The target was a bacterial putative acetyltransferase: MRLECRPMTPQTPQPLTFDSLDTSSRDAVAELFTRTFTASEGEREGILVGNLASELAGLIDDQEVMAIGARQGDALVGCVIFSHLQFEHASRIFMLSPLAVRTAFQRQGIGSQLIRHGLEELQRRSVAVVVTYGDPAFYGKAGFQPIAPGTIQPPFPLSQPQGWLGCSLMGEPLPALPGRPTCVRPFRNPAYW

The starting binder was a nanobody (VHH): QVQLQESGGGLVQAGGSLRLSCVASGRTVSDNLMVWFRQAPGKERKFVAAIRWETTDYAESVKGRFTISRDNAKNTVHLQMNSLKPEDTAVYYCHSRGGLFGPGYWGKGTQVTVSS

Modelled complex:
């Protein structure tokens, strides 16, 4: 999924607000992801990602799926979703995916702000590690680093293993976690990896 | 390390045709999303066409004129551009992404110029 993280002049001043979303935002989240990915990758990819985001947004709770939204006024202009990864002997691991910023609002640092707010909230919940599958150049700026092979496995074999990144929220090196984790149901399609 | 290299751009008169190619290394075109984008001077990069698995998709402005295809043996994606118009003038970029959210890669682009 293409995420644009290029330096930009800050947008002039209508303030953004960043808040946790609940399931009442499901339709707005689906629309955001559908439109954003349609613009970047075509209608079929937009529908695919939008449907995934809709399923995840329908599962938002305080334990397995968390979403942060960026709003300008009442308009949802960005969203990041985090979901739990269950390892056999560890349960404090979340995955960041997906992330979208509305096309007209891109390159203004909103994606990075969404990530920061999400990581801060997960840290307050005593989450130890967040992982993601994505662009190292973008996520590296948010403190994600490559995961050494075999230390934290993805839920499925990856088409591009170099995009498997991790961020420790507890100020310690990324731990070695045996075994392959279980992801939430919407992500349980090998073709997504 | 995925690398994408576009070719086939050039100058053509309106009504003419060009065929662009994108050769991939470090990933197979048959298993991954492959997309053509274009960027006119001073404009944002815009979606043109995509292929993944058995499915193709096109921007409305090019439907019926452009055809995306792939040659798995040469690990290459093509964009056949017919009935070209001056508004098709742009740098055309090849883009690919693994899985749904994996890292994306861009080629350096190939210039297409359609003269009236």
């Amino acid at each position: 999924m293409r995420l644009e993280c290029r330096p930009m002049t800050p947008q002039t001043p209508q303030p953004l607000t960043f808040d946790s979303l609940d399931t009442s935002s499901r339709d707005a989240v689906a629309e955001l992801f559908t439109r954003t990915f349609t613009a970047s990758e075509g209608e079929r990819e937009g529908i695919l990602v939008g449907n995934l985001a809709s399923e995840l947004a329908g599962l938002i709770d305080d334990q397995e799926v968390m979403a942060i939204g960026a709003r300008q006024g009442d308009a949802l202009v960005g969203c990041v979703i985090f979901s739990h990864l269950q390892f056999e002997h560890a349960s404090r691991i979340f995955m960041l995916s997906p992330l979208a910023v509305r096309t007209a609002f891109q390159r203004q640092g909103i994606g990075s702000q969404l990530i920061r707010h999400g990581l801060e909230e997960l840290q307050r919940r005593s989450v130890a590690v967040v992982v993601t599958y994505g662009d190292p150049a973008f996520y590296g700026k948010a403190g994600f680093q490559p995961i050494a092979p075999g230390t934290i496995q993805p839920p499925f074999p990856l088409s591009q293993p170099q995009g498997w990144l991790g961020c420790s929220l507890m100020g310690e090196p990324l731990p070695a976690l045996p075994g392959r984790p279980t992801c939430v149901r919407p992500f349980r399609n090998p073709a997504y990896w | 390390q995925v690398q994408l290299q576009e070719s086939g751009g050039g100058l053509v008169q309106a009504g003419g045709s060009l065929r662009l190619s994108c050769v991939a290394s470090g990933r197979t075109v048959s298993d991954n999303l492959m997309v053509w984008f274009r960027q006119a001077p001073g404009k944002e990069r815009k979606f043109v066409a995509a292929i993944r698995w058995e499915t193709t998709d096109y921007a409305e402005s090019v439907k019926g004129r452009f055809t995306i295809s792939r040659d798995n043996a040469k690990n290459t994606v093509h964009l056949q551009m017919n009935s070209l118009k001056p508004e098709d003038t742009a740098v055309y970029y090849c883009h690919s992404r693994g899985g749904l959210f994996g890292p994306g890669y861009w080629g350096k682009g190939t210039q297409v110029t359609v003269s009236s």

Every structure and outcome described here was computed, and none was measured. Numbering runs sequentially along each chain rather than by an antibody scheme.

The site on the target had three parts: an acidic stretch around Glu41 and Glu45, a hydrophobic patch including Leu48, Val49, Leu52, Pro98, Phe187 and Tyr192, and a more polar surface formed by Tyr133 to Pro136 and Ser159 to Gly163. The nanobody met the acidic stretch with all three CDRs and some framework, and reached the other two parts mainly through CDR3.

Round 1 tried L100F in CDR3, where the leucine lay against target Val49 and Tyr192 and shared a backbone hydrogen bond with the latter. The variant came out behind the starting design in the prediction. Phe100 kept those contacts and added target Leu48, so the contacts alone did not explain the loss.

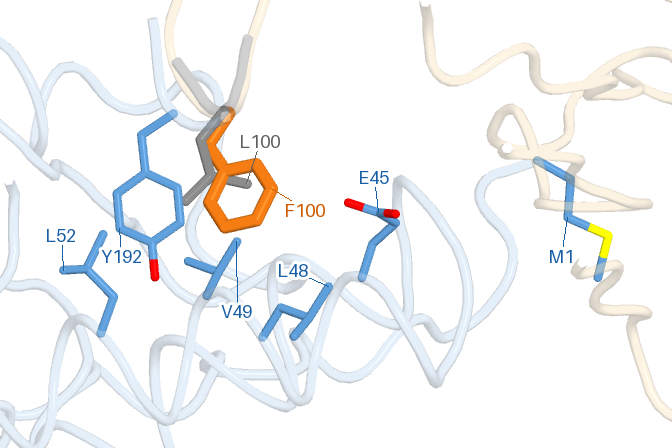
L100F is shown near target Leu48, Val49 and Tyr192, with the old side chain gray, the new one orange and target residues blue. Here and below, any dashes link polar atoms that lie close in one sampled model; the text goes by what most predictions agree on, which may be fewer bonds.

Round 2 made Y105L in CDR3, replacing a tyrosine hydrogen-bonded to target Gln162. Predicted binding was stronger, and the variant became the current lead. Leu105 only grazed target Gln160, while binder Arg27, Phe37 and Arg97 lost their packing against target Gln160, Ser40 and Glu41, respectively. No new contact accounted for the gain, though a smaller side chain may have let the loop settle differently.

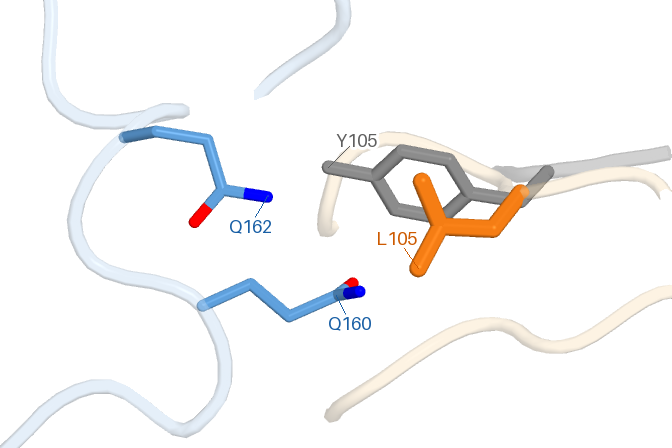
Y105L is shown beside target Gln160 and Gln162.

Round 3 tested L33Y in CDR1, where the leucine rested on target Glu41 and Glu45. The substitution was predicted to impair binding relative to the current lead. Tyr33 kept both contacts and added a hydrogen bond to the Glu41 backbone, which perhaps did not repay the cost of covering two carboxylates with a large neutral ring.

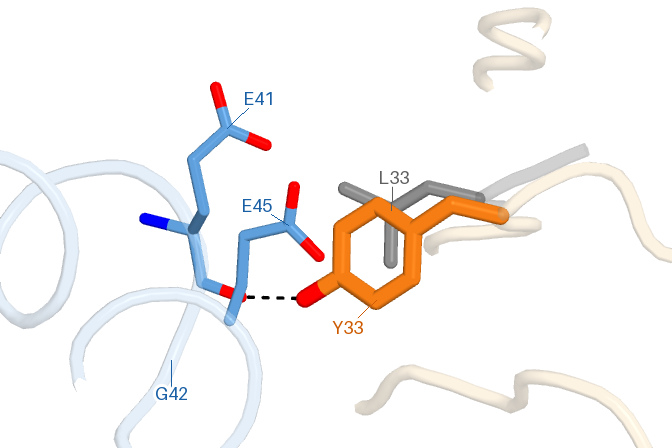
L33Y is shown with target Glu41, Gly42 and Glu45.

Round 4 introduced R97Y in CDR3, at an arginine that formed a salt bridge with target Glu41. It was predicted to destabilize the complex greatly. No reliable binding pose emerged, plausibly because tyrosine could not replace the charge pairing.

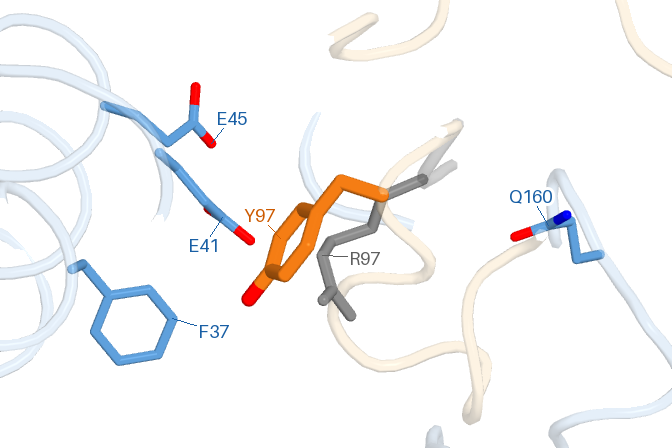
R97Y is laid onto the earlier design's pose, near target Phe37, Glu41, Glu45 and Gln160.

Round 5 tried G104S at a CDR3 glycine with no consistent target contact. Predicted binding was essentially unchanged, and the substitution was not kept. Ser104 brushed target Asp135 and binder Phe101 picked up target Phe187, apparently too little to matter.

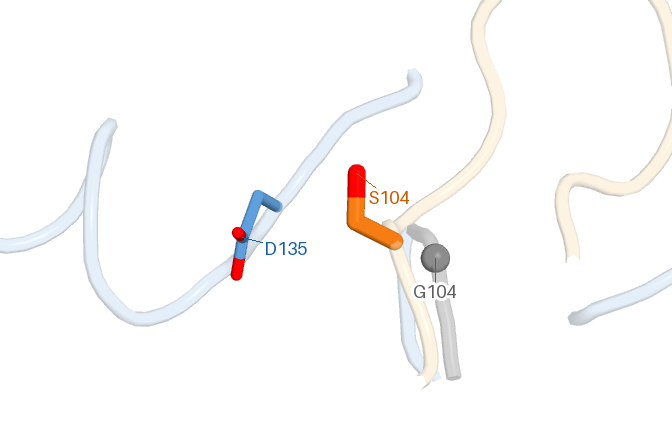
G104S is shown next to target Asp135.

Round 6 made N32Y in CDR1, where the asparagine lightly touched target Ser159 and Gln160. The variant was inferior to the current lead by the score. Tyr32 packed against Gln160, but an aromatic ring may have been a poor trade for a small amide at this polar edge.

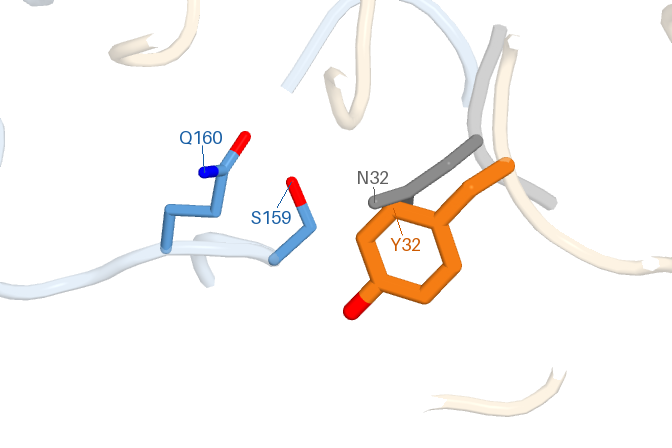
N32Y is shown with target Ser159 and Gln160.

Round 7 tested G102M at a CDR3 glycine that just reached target Tyr133 and Gln160. Predicted binding was much weaker. The nanobody could not be placed with confidence, suggesting that the loop lacked room for a side chain here or needed a backbone shape favored by glycine.

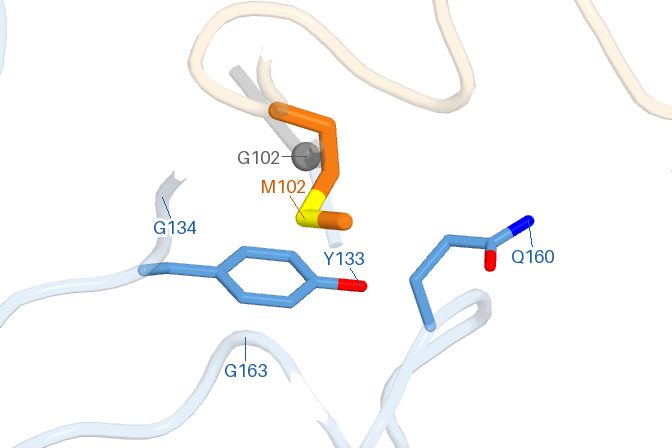
G102M is shown among target Tyr133, Gly134, Gln160 and Gly163.

Round 8 introduced L100V. In the current lead, Leu100 lay against target Leu48 and Tyr192 and retained its backbone bond to Tyr192. The variant came out behind in the prediction. Val100 preserved these contacts, while binder Phe101 gained target Phe187 and binder Pro103 lost target Gln162. The shorter, beta-branched side chain may have fitted less snugly and shifted the loop.

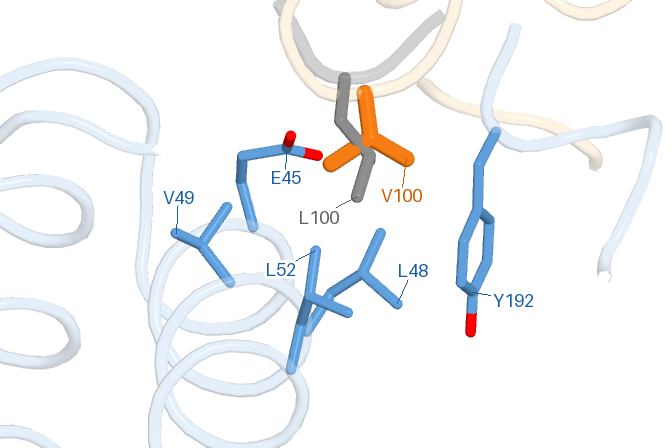
L100V is shown near target Leu48, Val49, Leu52 and Tyr192.

Round 9 made R52K in CDR2, where the arginine was salt-bridged to target Glu45. The substitution was predicted to impair binding severely. Lys52 scarcely reached Glu45, and new packing by binder Phe37, Leu100 and Phe101 did not compensate. Positive charge alone seemed insufficient, and the bridge probably needed arginine's reach and broad guanidinium group.

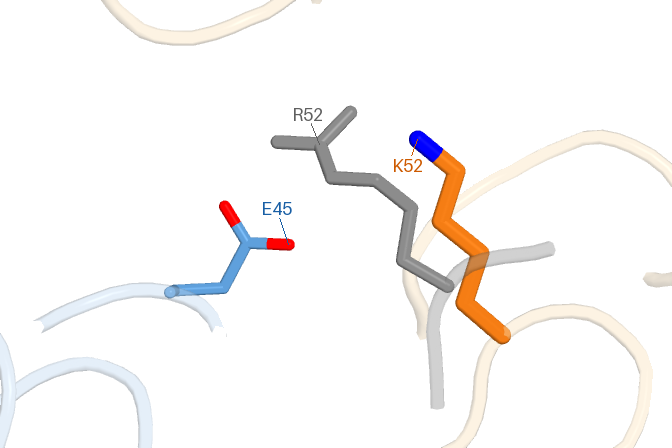
R52K is shown opposite target Glu45.

Round 10 tried P103V in CDR3. The proline nestled against target Tyr133, Gly134, Gln160, Gln162 and Gly163, with a backbone hydrogen bond to Gln160. The variant was far inferior by the score. Val103 touched only target Gly134 and Asp135, and contacts shifted elsewhere, with binder Asp57 and Phe101 losing their packing on target Arg44 and Phe37, respectively. The proline ring likely both fitted this surface and held the loop in shape.

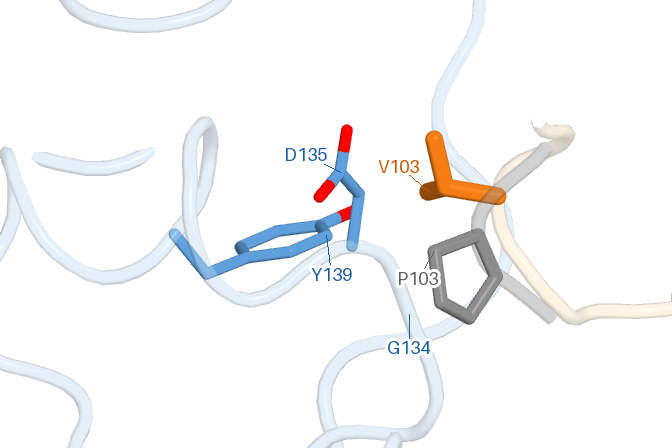
P103V is shown with the old binder laid onto the new pose, near target Gly134, Asp135 and Tyr139.

Round 11 tested R52N, at the CDR2 arginine paired with target Glu45. Predicted binding was far weaker than for the current lead. No dependable pose was found, consistent with a short, neutral amide being unable to maintain the salt bridge.

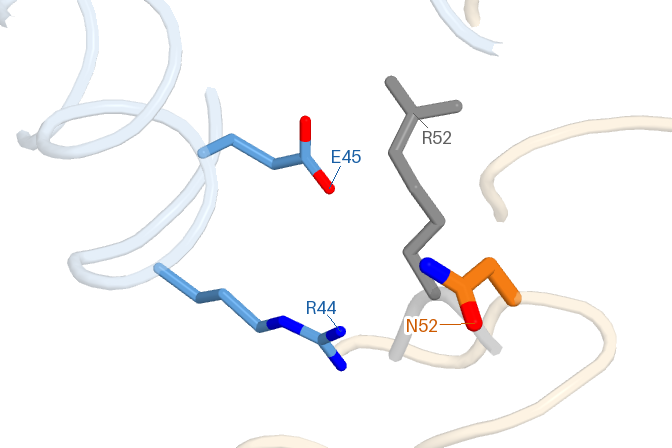
R52N is shown with target Arg44 and Glu45.

Round 12 introduced G99E in CDR3, where the glycine backbone hydrogen-bonded to target Ser159. It was predicted to destabilize the complex markedly. The pose became uncertain, which could reflect crowding, backbone strain or an added negative charge near an acidic site.

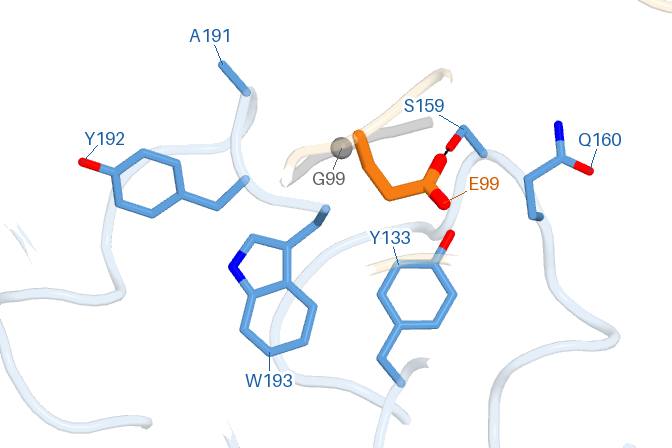
G99E is shown among target Ser159, Gln160, Tyr192 and Trp193.

Round 13 repeated L100F, now alongside Y105L, with the leucine resting on target Leu48 and Tyr192. The variant came out behind the current lead in the prediction. Phe100 kept those contacts and the backbone bond and added target Val49, while binder Phe37 regained target Ser40. With both phenylalanine and valine disfavored, leucine's shape appeared to matter more than how many neighbors it touched.

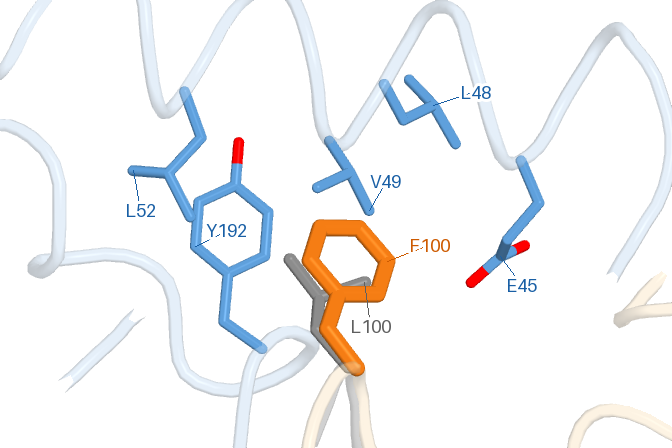
L100F is shown beside target Leu48, Val49, Leu52 and Tyr192.

Round 14 made G102K, at the CDR3 glycine that skimmed target Tyr133 and Gln160. The variant was greatly inferior by the score. Like methionine, lysine left no trustworthy pose, pointing to space or backbone geometry rather than charge as the problem.

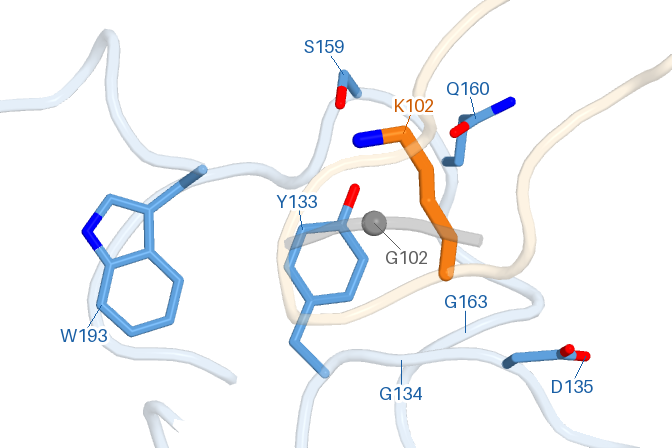
G102K is laid onto the earlier design's pose, near target Tyr133, Asp135, Gln160 and Trp193.

Round 15 tried P103E, replacing the proline that spanned the target's Tyr133 and Gln160 segments. It came out far behind in the prediction. No well-defined complex resulted. As with valine, the ring's fit and rigidity were presumably missed, and a carboxylate near target Asp135 may have added repulsion.

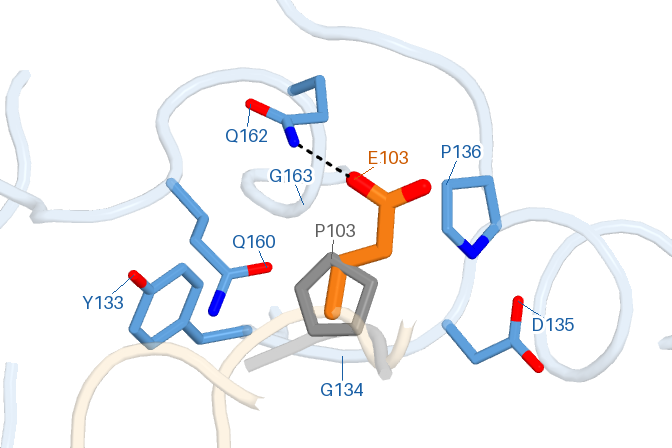
P103E is shown among target Tyr133, Gly134, Asp135, Gln160 and Gln162.

Round 16 tested L33R, at the CDR1 leucine lying on target Glu41 and Glu45. The substitution was predicted to stabilize the complex and joined Y105L in the current lead. Arg33 formed salt bridges with both glutamates and a hydrogen bond to the Glu41 backbone. Binder Leu100 also gained target Val49, while binder Asp57 lost its packing on target Glu43. Tyrosine had bonded to the same backbone without benefit, so charge complementarity was the likelier source of the gain.

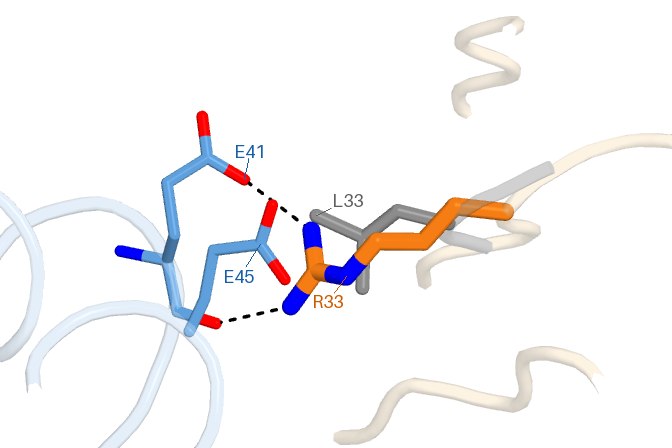
L33R is shown with target Glu41 and Glu45.

Round 17 repeated G104S on this lead, in which the glycine still had no consistent target contact. It was predicted to improve binding and was carried forward. The backbone of Ser104 now hydrogen-bonded to target Asp135, so serine may have helped by steadying the loop. L33R was the only sequence difference from round 5, which suggested a dependence on context, although the contacts did not reveal how the two positions were linked.

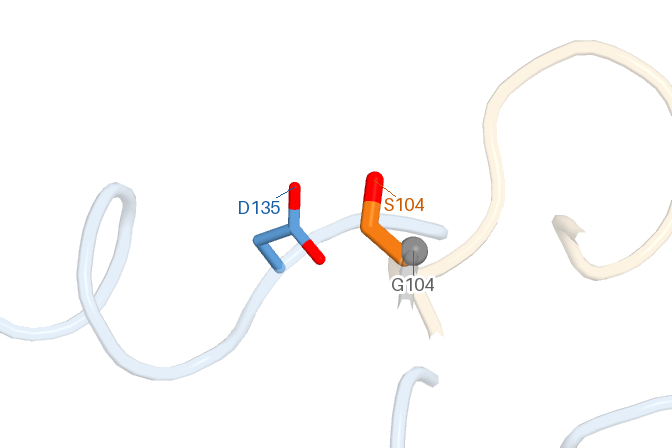
G104S is shown beside target Asp135.

Round 18 introduced G99Y, at the CDR3 glycine whose backbone bonded to target Ser159. Predicted binding was much weaker than for the current lead, and no reliable pose emerged. Since neutral tyrosine and acidic glutamate both fared badly, tight space or a need for glycine's flexibility was the simplest explanation.

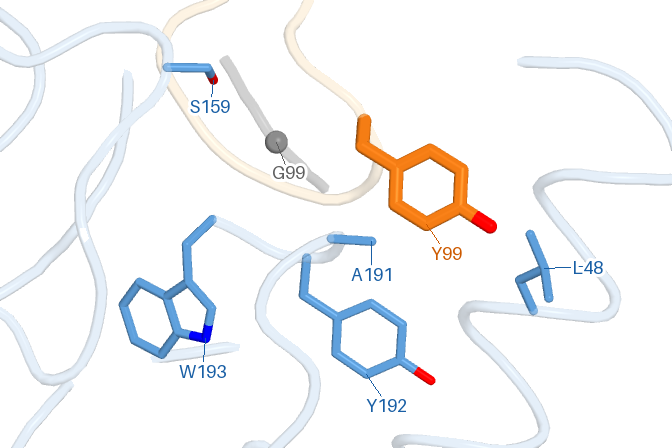
G99Y is shown among target Leu48, Ser159, Ala191, Tyr192 and Trp193.

The best design overall carried L33R, G104S and Y105L: QVQLQESGGGLVQAGGSLRLSCVASGRTVSDNRMVWFRQAPGKERKFVAAIRWETTDYAESVKGRFTISRDNAKNTVHLQMNSLKPEDTAVYYCHSRGGLFGPSLWGKGTQVTVSS

It came out far ahead of the starting nanobody in the prediction, with a confidently modelled interface that also included a salt bridge from framework Glu44 to target Arg107.

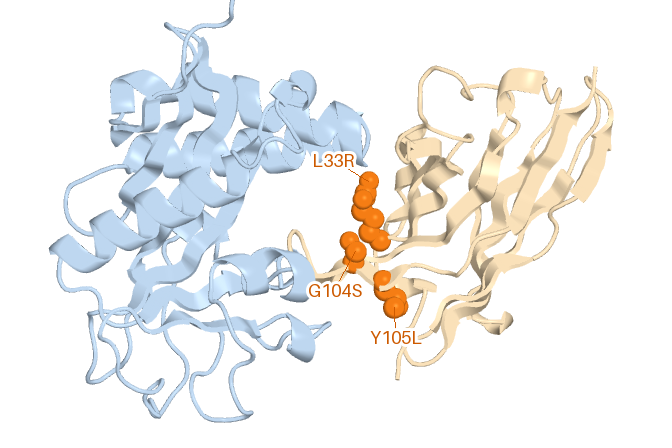
The final complex is shown with the target pale blue, the binder pale orange and the side chains from L33R, G104S and Y105L as orange spheres.

Against this target, the predictions favored arginines at binder positions 33, 52 and 97 to pair with target Glu41 and Glu45, and even lysine was no substitute at 52. Binder Phe47 and Asp57 also held that stretch but were never varied. On the hydrophobic patch, leucine was preferred at binder position 100, beside the untested Phe101. The rest of CDR3 did best with glycine at 99 and 102, proline at 103, leucine rather than tyrosine at 105 and, once Arg33 was present, serine at 104 facing target Asp135. The predictions argued against tyrosine at binder positions 32 and 33, against resizing Leu100, and most strongly against replacing Arg52, Arg97, Gly99, Gly102 or Pro103. Matching the target's charge while preserving the shape of CDR3 was favored over adding bulk to gain contacts.